Interviewer: The target is the phage XkdN-like tail assembly chaperone protein, TAC: MIKGQTKSGFKYEIEEKRLENYELMEVISKVDSQPLLLPKVIDLLLGEDADKLKDHVRDEDGIVSAEKLFGEIEEIFASQTQVKN

The starting binder is a nanobody: EVQLVESGGGLVQPGGSLRLSCAASGFNLNIYDIIGWVRRAPGKGEELVARIKLIDGATSYADSVKGRFTISADISKNTAYLQMNSLRVEDTAVYYCARGPFPFGSSISSFDYWGQGTLVTVSS

A model of the two together, with the target as the first chain:
């Protein structure tokens, strides 16, 4: 279980097996050329917590910024850096 | 500490070759990472010269270096490389290795870890 918190305060818990999921790897390899795949990345990474991320970034007008979602996902992947002992 | 360590820079004559190495220290590269080489020449801004996605090995290059430079990576050795062939005087720059944690975006701002740089001088 990978646990962390983004700078904006989003707390996440991700099963490590999700990062080994070939479907996630496939979508991630394409997302830089096909940004509309971002919802699929979020669903495969977070599962049921995907709605929590969208609610977390939702502004007072009800808008869920794609840019803010990208930033949160980028921070989650940045936290995957394994520090060597 | 977490860092990228470049090596392999130096002085070379036009037409020569150099191979730069970028070793991750204090952390492991993983398949979701991207690695880039960025150069900064005197009086010029930063140029992303090569980028590799570790997840599938896909590469891209600046037009100025296509056909002459090759980026590669070996996750098992925690290292990335830049093979520079047919070097020209205009390739003279400090070369930085950089890591991005997620293969999204095409800009230098996507990189979160940077090396200190290694100087490459191409001169007669």
């Amino acid at each position: 279980m990978i646990k962390g918190q983004t700078k904006s305060g989003f707390k996440y818990e991700i099963e490590e097996k999700r990062l080994e999921n070939y479907e996630l790897m496939e979508v991630i390899s394409k997302v830089d050329s096909q940004p509309l795949l971002l919802p699929k990345v979020i669903d495969l990474l977070l599962g049921e917590d995907a709605d929590k991320l969208k609610d977390h970034v939702r502004d007072e007008d009800g808008i869920v910024s794609a840019e803010k979602l990208f930033g949160e996902i980028e921070e989650i992947f940045a936290s995957q850096t394994q520090v060597k002992n | 500490e977490v860092q990228l360590v470049e090596s392999g820079g130096g002085l070379v004559q036009p037409g020569g070759s150099l191979r730069l190495s970028c070793a991750a220290s204090g952390f492991n590269l993983n398949i979701y990472d991207i690695i880039g080489w960025v150069r900064r020449a005197p009086g010029k801004g930063e140029e992303l010269v090569a980028r590799i996605k570790l997840i599938d090995g896909a590469t891209s290059y600046a037009d100025s270096v296509k056909g002459r430079f090759t980026i590669s990576a070996d996750i098992s050795k925690n290292t990335a490389y830049l093979q520079m062939n047919s070097l020209r005087v205009e390739d003279t720059a400090v070369y930085y290795c950089a890591r991005g944690p997620f293969p999204f975006g095409s800009s230098i701002s996507s990189f979160d870890y940077w090396g200190q740089g290694t100087l490459v001088t191409v001169s007669s």

How does it sit?

Designer: All structures and binding outcomes here are computed, not measured. The binder's Tyr32, Ile55, Phe102 and Phe104 cover a largely hydrophobic helical surface that includes target Met25, Ile28, Phe70 and Phe77. Binder Arg51 and Lys53 form salt bridges with target Asp32, while the backbone of the CDR1 loop hydrogen-bonds to Gln82 and Lys84 in the target's tail.

Interviewer: What happens with p.Asn28Thr, p.Arg99Glu and p.Ser110Tyr in the binder?

Designer: Computed binding goes down. Asn28 made a backbone hydrogen bond with target Gln82, Arg99 bonded to target Thr81, and Ser110 only grazed the target. The variant has no reliable placement, so its contacts cannot explain the loss.

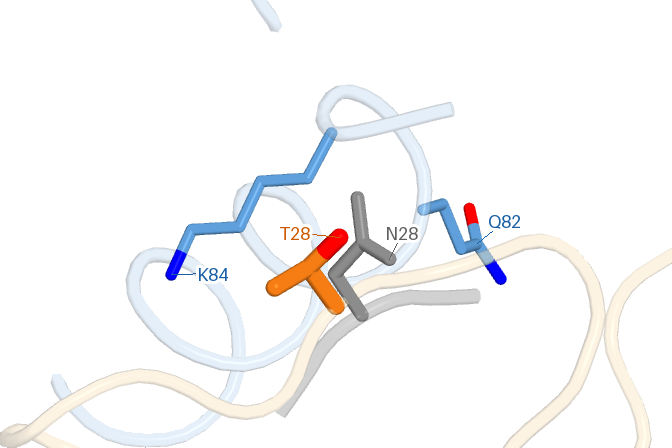
The p.Asn28Thr swap near target Gln82 and Lys84, with the old side chain gray, the new one orange and target residues blue. Each close-up shows one of several predicted models, with close polar atoms joined by dashes; some don't hold up in repeat predictions, and the text doesn't count them.

Interviewer: And p.Ile31Pro, p.Ile34Thr and p.Pro103Gly, again from the start?

Designer: A predicted loss. Ile31 lay against target Met25 and Pro103 against target Ile28, while Ile34 had no lasting contact. The new pose is uncertain, but adding a proline to one loop and removing one from another may disturb their shapes.

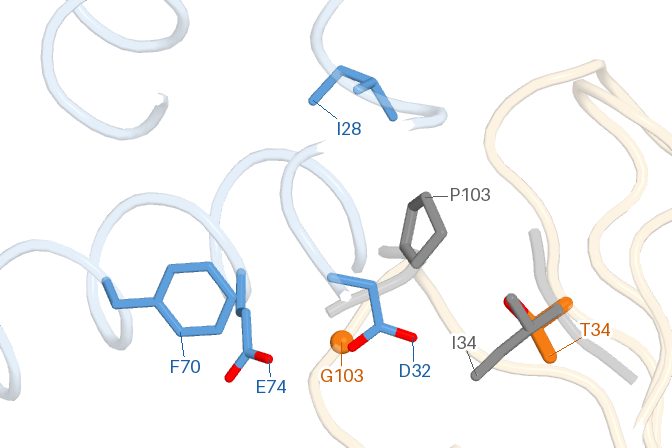
The p.Pro103Gly and p.Ile34Thr swaps, with target Ile28, Asp32, Phe70 and Glu74.

Interviewer: What about p.Phe27Tyr, p.Pro103Tyr and p.Tyr113Phe?

Designer: This design is predicted to bind more weakly than the start. Phe27 and Tyr113 both rested on target Thr81. Tyrosine may be too bulky where Pro103 met target Ile28, though no trustworthy pose confirms that.

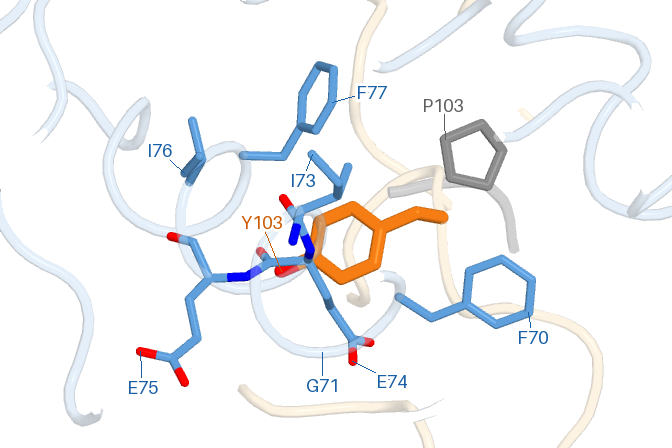
The p.Pro103Tyr swap laid onto the earlier pose, near target Phe70, Ile73, Glu74 and Phe77.

Interviewer: How do p.Tyr32Phe, p.Arg99Asn and p.Pro101Phe fare?

Designer: They are expected to reduce affinity. Tyr32 hydrogen-bonded to the backbone of target Leu19, and phenylalanine lacks its hydroxyl. Arg99's bond to target Thr81 and Pro101's fit against target Phe77 and Ala78 may suffer too, but the new arrangement is unresolved.

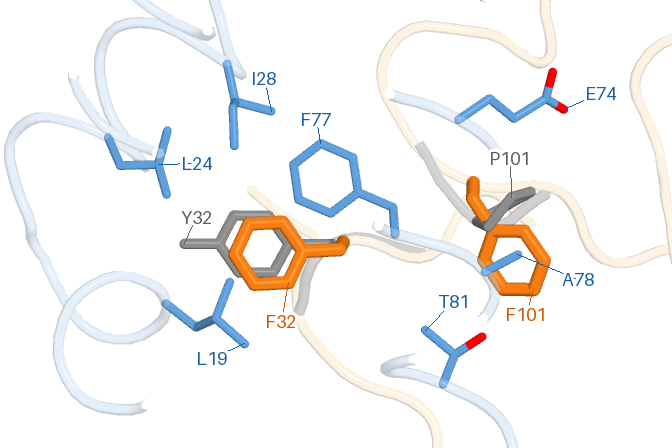
The p.Tyr32Phe and p.Pro101Phe swaps, with target Leu19, Ile28, Phe77 and Ala78.

Interviewer: And p.Asn30Phe, p.Lys53Arg and p.Pro103Ser?

Designer: Computed binding goes up, making this the current lead. Asn30 only brushed target Gln80, whereas Phe30 settles on hydrophobic target Leu19. Arg53 keeps lysine's bonds to target Asp32 and Ser29. Ser103 trades packing on target Ile28 for a hydrogen bond to target Glu74, which Phe104's backbone now also engages. The pose shifts, and CDR1 loses its backbone bonds to the tail. The new contacts plausibly outweigh that, though no single swap can take the credit.

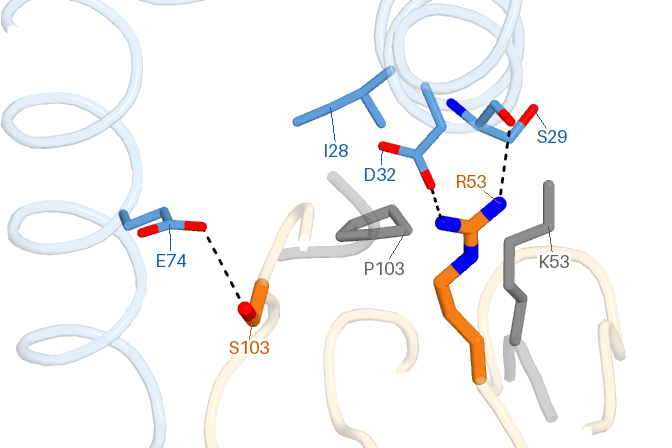
The p.Lys53Arg and p.Pro103Ser swaps, with target Ile28, Ser29, Asp32 and Glu74.

Interviewer: On that lead, what do p.Asn28Glu, p.Phe30Leu and p.Tyr32Ile do?

Designer: They bring a large predicted loss. Asn28 was marginal, but Phe30 covered target Leu19, and Tyr32 bonded to that residue's backbone while touching target Ile28 and Phe77. No dependable pose emerges; smaller aliphatic side chains probably cannot replace those rings or the hydroxyl.

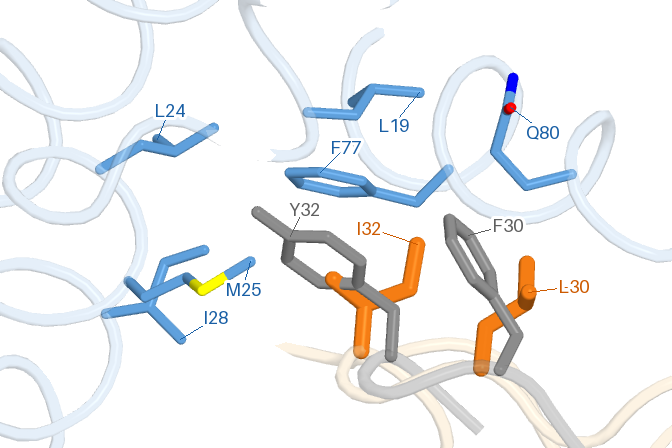
The p.Tyr32Ile and p.Phe30Leu swaps, with target Leu19, Ile28, Phe77 and Gln80.

Interviewer: What about p.Arg99Ile, p.Pro101Trp and p.Phe102Ile?

Designer: The design is far less likely to bind, by the model. Arg99 bonded to target Thr81's backbone, Pro101 fitted against target Ala78 and Thr81, and Phe102 spanned target Ile28 and Phe77. The variant cannot be placed with confidence. All the replacements are hydrophobic, which suggests that shape matters here too.

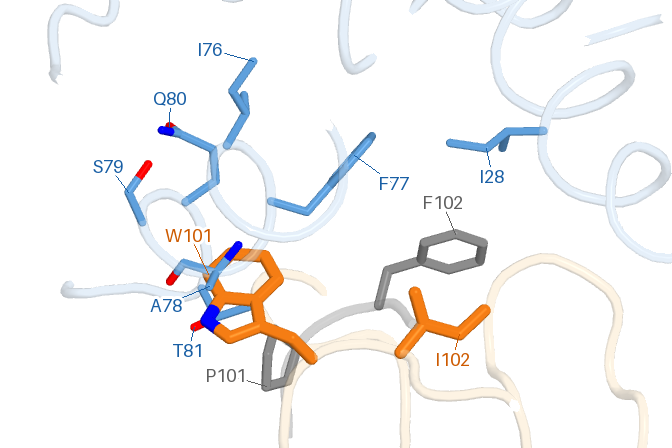
The p.Pro101Trp and p.Phe102Ile swaps laid onto the earlier pose, near target Ile28, Phe77, Ala78 and Thr81.

Interviewer: And p.Phe27Tyr, p.Arg53His and p.Pro101Trp?

Designer: Computed binding drops sharply. Phe27 had no stable contact, so suspicion falls elsewhere, though the pose is unclear. Histidine, shorter and mostly neutral, is a poor substitute in Arg53's salt bridge with target Asp32, and tryptophan may crowd Pro101's spot.

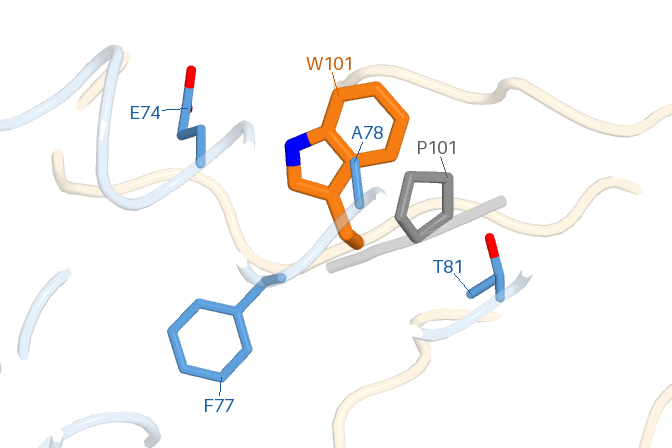
The p.Pro101Trp swap, with target Glu74, Phe77, Ala78 and Thr81.

Interviewer: How about p.Asp56Tyr, p.Phe104Tyr and p.Gly105Pro?

Designer: Affinity is expected to fall. Asp56 touched target Ser29, Phe104 nestled among target Val31, Phe70 and Ile73, and Gly105 skimmed target Glu74. Burying a hydroxyl or stiffening the loop could be costly, but there is no firm pose to check.

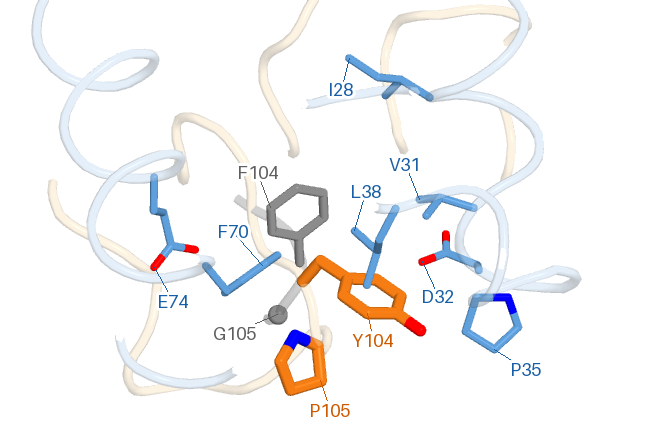
The p.Phe104Tyr and p.Gly105Pro swaps, with target Val31, Asp32, Phe70 and Glu74.

Interviewer: What comes of p.Ile34Thr, p.Arg99Glu and p.Ile108Ser?

Designer: A predicted gain, and all three carry forward into the current lead. Arg99's bond to target Thr81 gives way to a salt bridge between Glu99 and target Lys84, so an acid may suit this stretch of tail. Phe27 also meets that lysine, and Gly105's backbone bonds to target Asp32, while Arg53 loses its bond to target Ser29. Binder positions 34 and 108 make no persistent contact before or after, leaving their contribution unexplained.

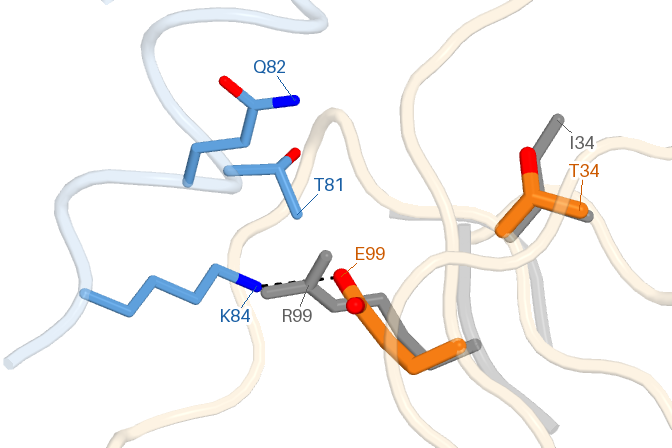
The p.Arg99Glu and p.Ile34Thr swaps, with target Thr81, Gln82 and Lys84.

Interviewer: And p.Asn28Asp, p.Ile31Lys and p.Glu99Arg?

Designer: That design is predicted to bind more weakly. Previously peripheral positions gain salt bridges, Asp28 with target Lys84 and Lys31 with target Glu20. But Arg99 exchanges the bridge to target Lys84 for a bond to target Thr81, Phe27 leaves that lysine, and Phe104 leaves target Ile28. Added charge pairs apparently need not pay off.

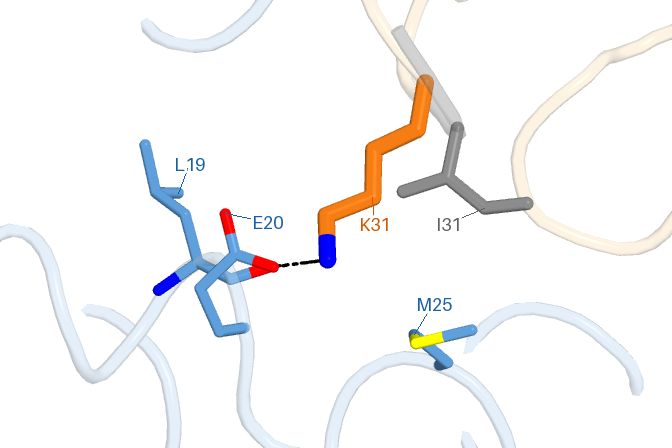
The p.Ile31Lys swap, with target Leu19, Glu20 and Met25.

Interviewer: What about p.Tyr32Ile, p.Phe102Asn and p.Gly105Tyr?

Designer: They are expected to reduce affinity greatly. Tyr32 and Phe102 both covered target Ile28 and Phe77, a greasy patch ill suited to polar asparagine. Tyrosine might also distort the turn where Gly105 bonded to target Asp32. Without a credible pose, these remain inferences.

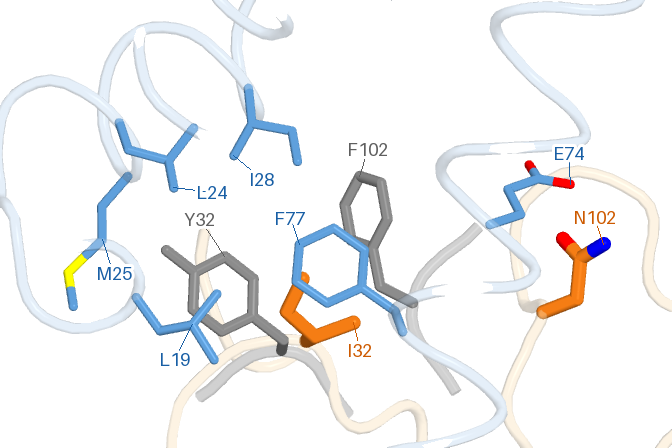
The p.Tyr32Ile and p.Phe102Asn swaps laid onto the earlier pose, near target Leu19, Met25, Ile28 and Phe77.

Interviewer: And p.Phe30Asn, p.Arg53Lys and p.Glu99Arg?

Designer: Computed binding goes down with these starting residues restored. Asn30 loses phenylalanine's light touch on target Leu19, while Lys53 keeps the bridge to target Asp32. Arg99 merely grazes target Thr81, and neither it nor Phe27 holds target Lys84. Both designs that restore Arg99 lose ground, hinting that glutamate suits this lead, though neither isolates the swap.

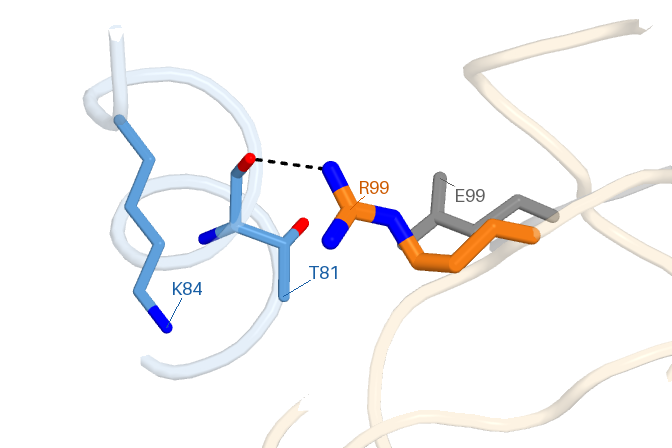
The p.Glu99Arg swap, with target Thr81 and Lys84.

Interviewer: How do p.Asn28Thr, p.Gly100Ala and p.Ser110Tyr fare?

Designer: This design is predicted to bind much more tightly and becomes the current lead. Where Asn28 had no regular partner, Thr28 hydrogen-bonds to target Asn85, as does Gly26's backbone. Framework Val2 meets target Gln82, and Phe30 rests on target Leu19 again. Gly100 had brushed target Thr81, but neither Ala100 nor Tyr110 holds a contact, so any effect of theirs is probably indirect.

Glu99 and Phe27 let go of target Lys84, and Phe104 of target Ile28, so those contacts look dispensable. Notice too that Thr28, Glu99 and Tyr110 together gave a predicted loss on the starting design: their value seems to depend on the surrounding sequence.

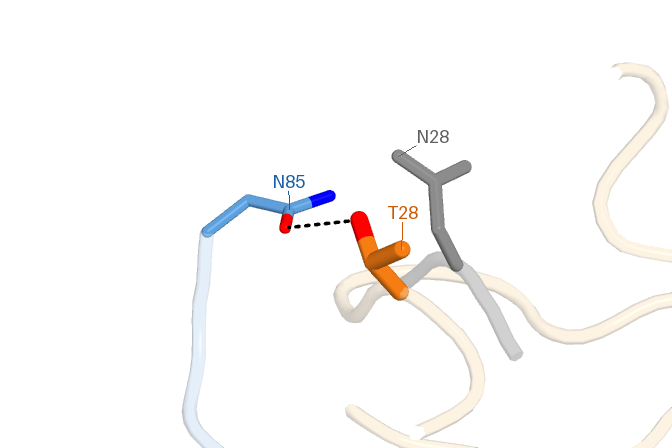
The p.Asn28Thr swap, with target Asn85.

Interviewer: What about p.Asp33Tyr, p.Pro101Arg and p.Tyr113Ala?

Designer: A large predicted loss. All three original residues packed around target Thr81, with Asp33 also hydrogen-bonding to it. Enlarging two and truncating the third probably spoils that fit, although the resulting pose is undetermined.

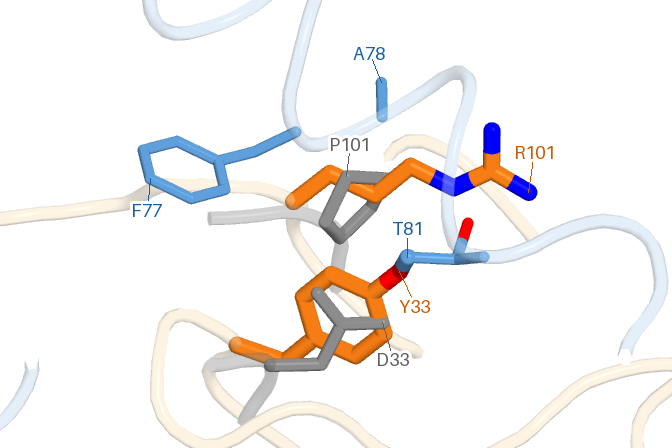
The p.Asp33Tyr and p.Pro101Arg swaps, with target Phe77, Ala78 and Thr81.

Interviewer: And p.Phe27His, p.Phe104His and p.Gly105Asn?

Designer: Computed binding falls steeply. His104 still touches target Phe70 and adds a hydrogen bond to target Glu74, but loses phenylalanine's packing on target Val31, Leu38 and Ile73. That pocket seems to prefer a nonpolar ring. Asn105 lacks glycine's backbone bond to target Asp32. His27 gives up target Gln82, and Val2 and Gly26 also lose their hold on the tail.

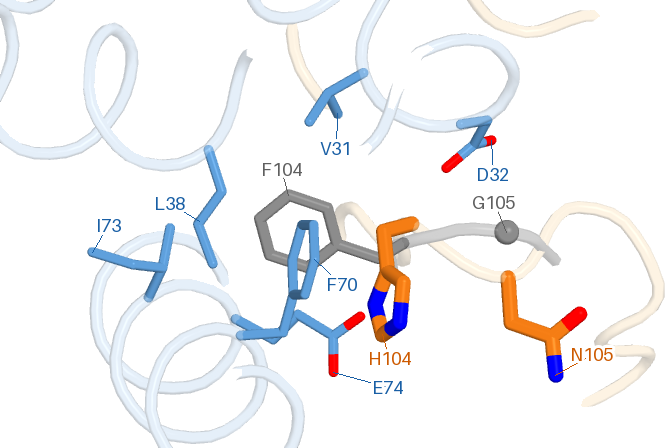
The p.Phe104His and p.Gly105Asn swaps, with target Val31, Asp32, Leu38, Phe70, Ile73 and Glu74.

Interviewer: Which design is best overall?

Designer: The one combining p.Asn28Thr, p.Asn30Phe, p.Ile34Thr, p.Lys53Arg, p.Arg99Glu, p.Gly100Ala, p.Pro103Ser, p.Ile108Ser and p.Ser110Tyr. It has a confidently modelled interface and is predicted to bind far more tightly than the start: EVQLVESGGGLVQPGGSLRLSCAASGFTLFIYDTIGWVRRAPGKGEELVARIRLIDGATSYADSVKGRFTISADISKNTAYLQMNSLRVEDTAVYYCAEAPFSFGSSSSYFDYWGQGTLVTVSS

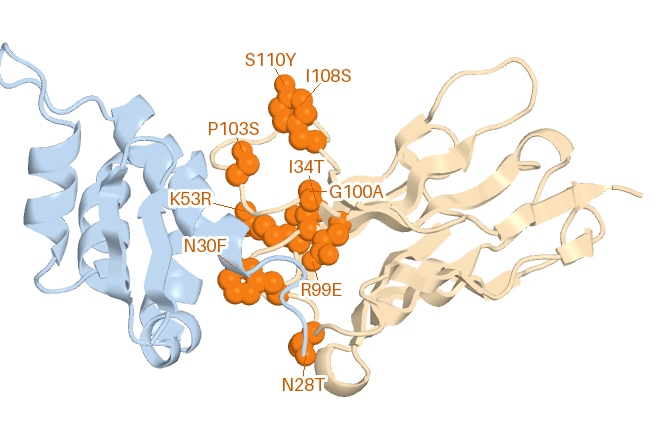
The whole final complex, with the target pale blue, the binder pale orange and side chains that differ from the start as orange spheres.

Interviewer: So what does this target want from a binder?

Designer: The predictions favor aromatic side chains on its helices: Phe30 and Tyr32 at target Leu19, Tyr32 and Phe102 over target Ile28 and Phe77, and Phe104 in the pocket around target Val31 and Phe70. They favor compact residues nearby in CDR3, with Pro101 against target Ala78, Ser103 bonding to target Glu74 and Gly105 offering its backbone to target Asp32. Around these sit polar partners: Arg53 at target Ser29, Thr28 at target Asn85, and Asp33, Glu99 and Tyr113 around target Thr81.

They disfavor replacing the binder's rings at 32, 102 and 104, adding bulk at 101 or 105, and trading packing for extra polar bonds. Because the swaps always came in groups, each single-position preference remains an inference.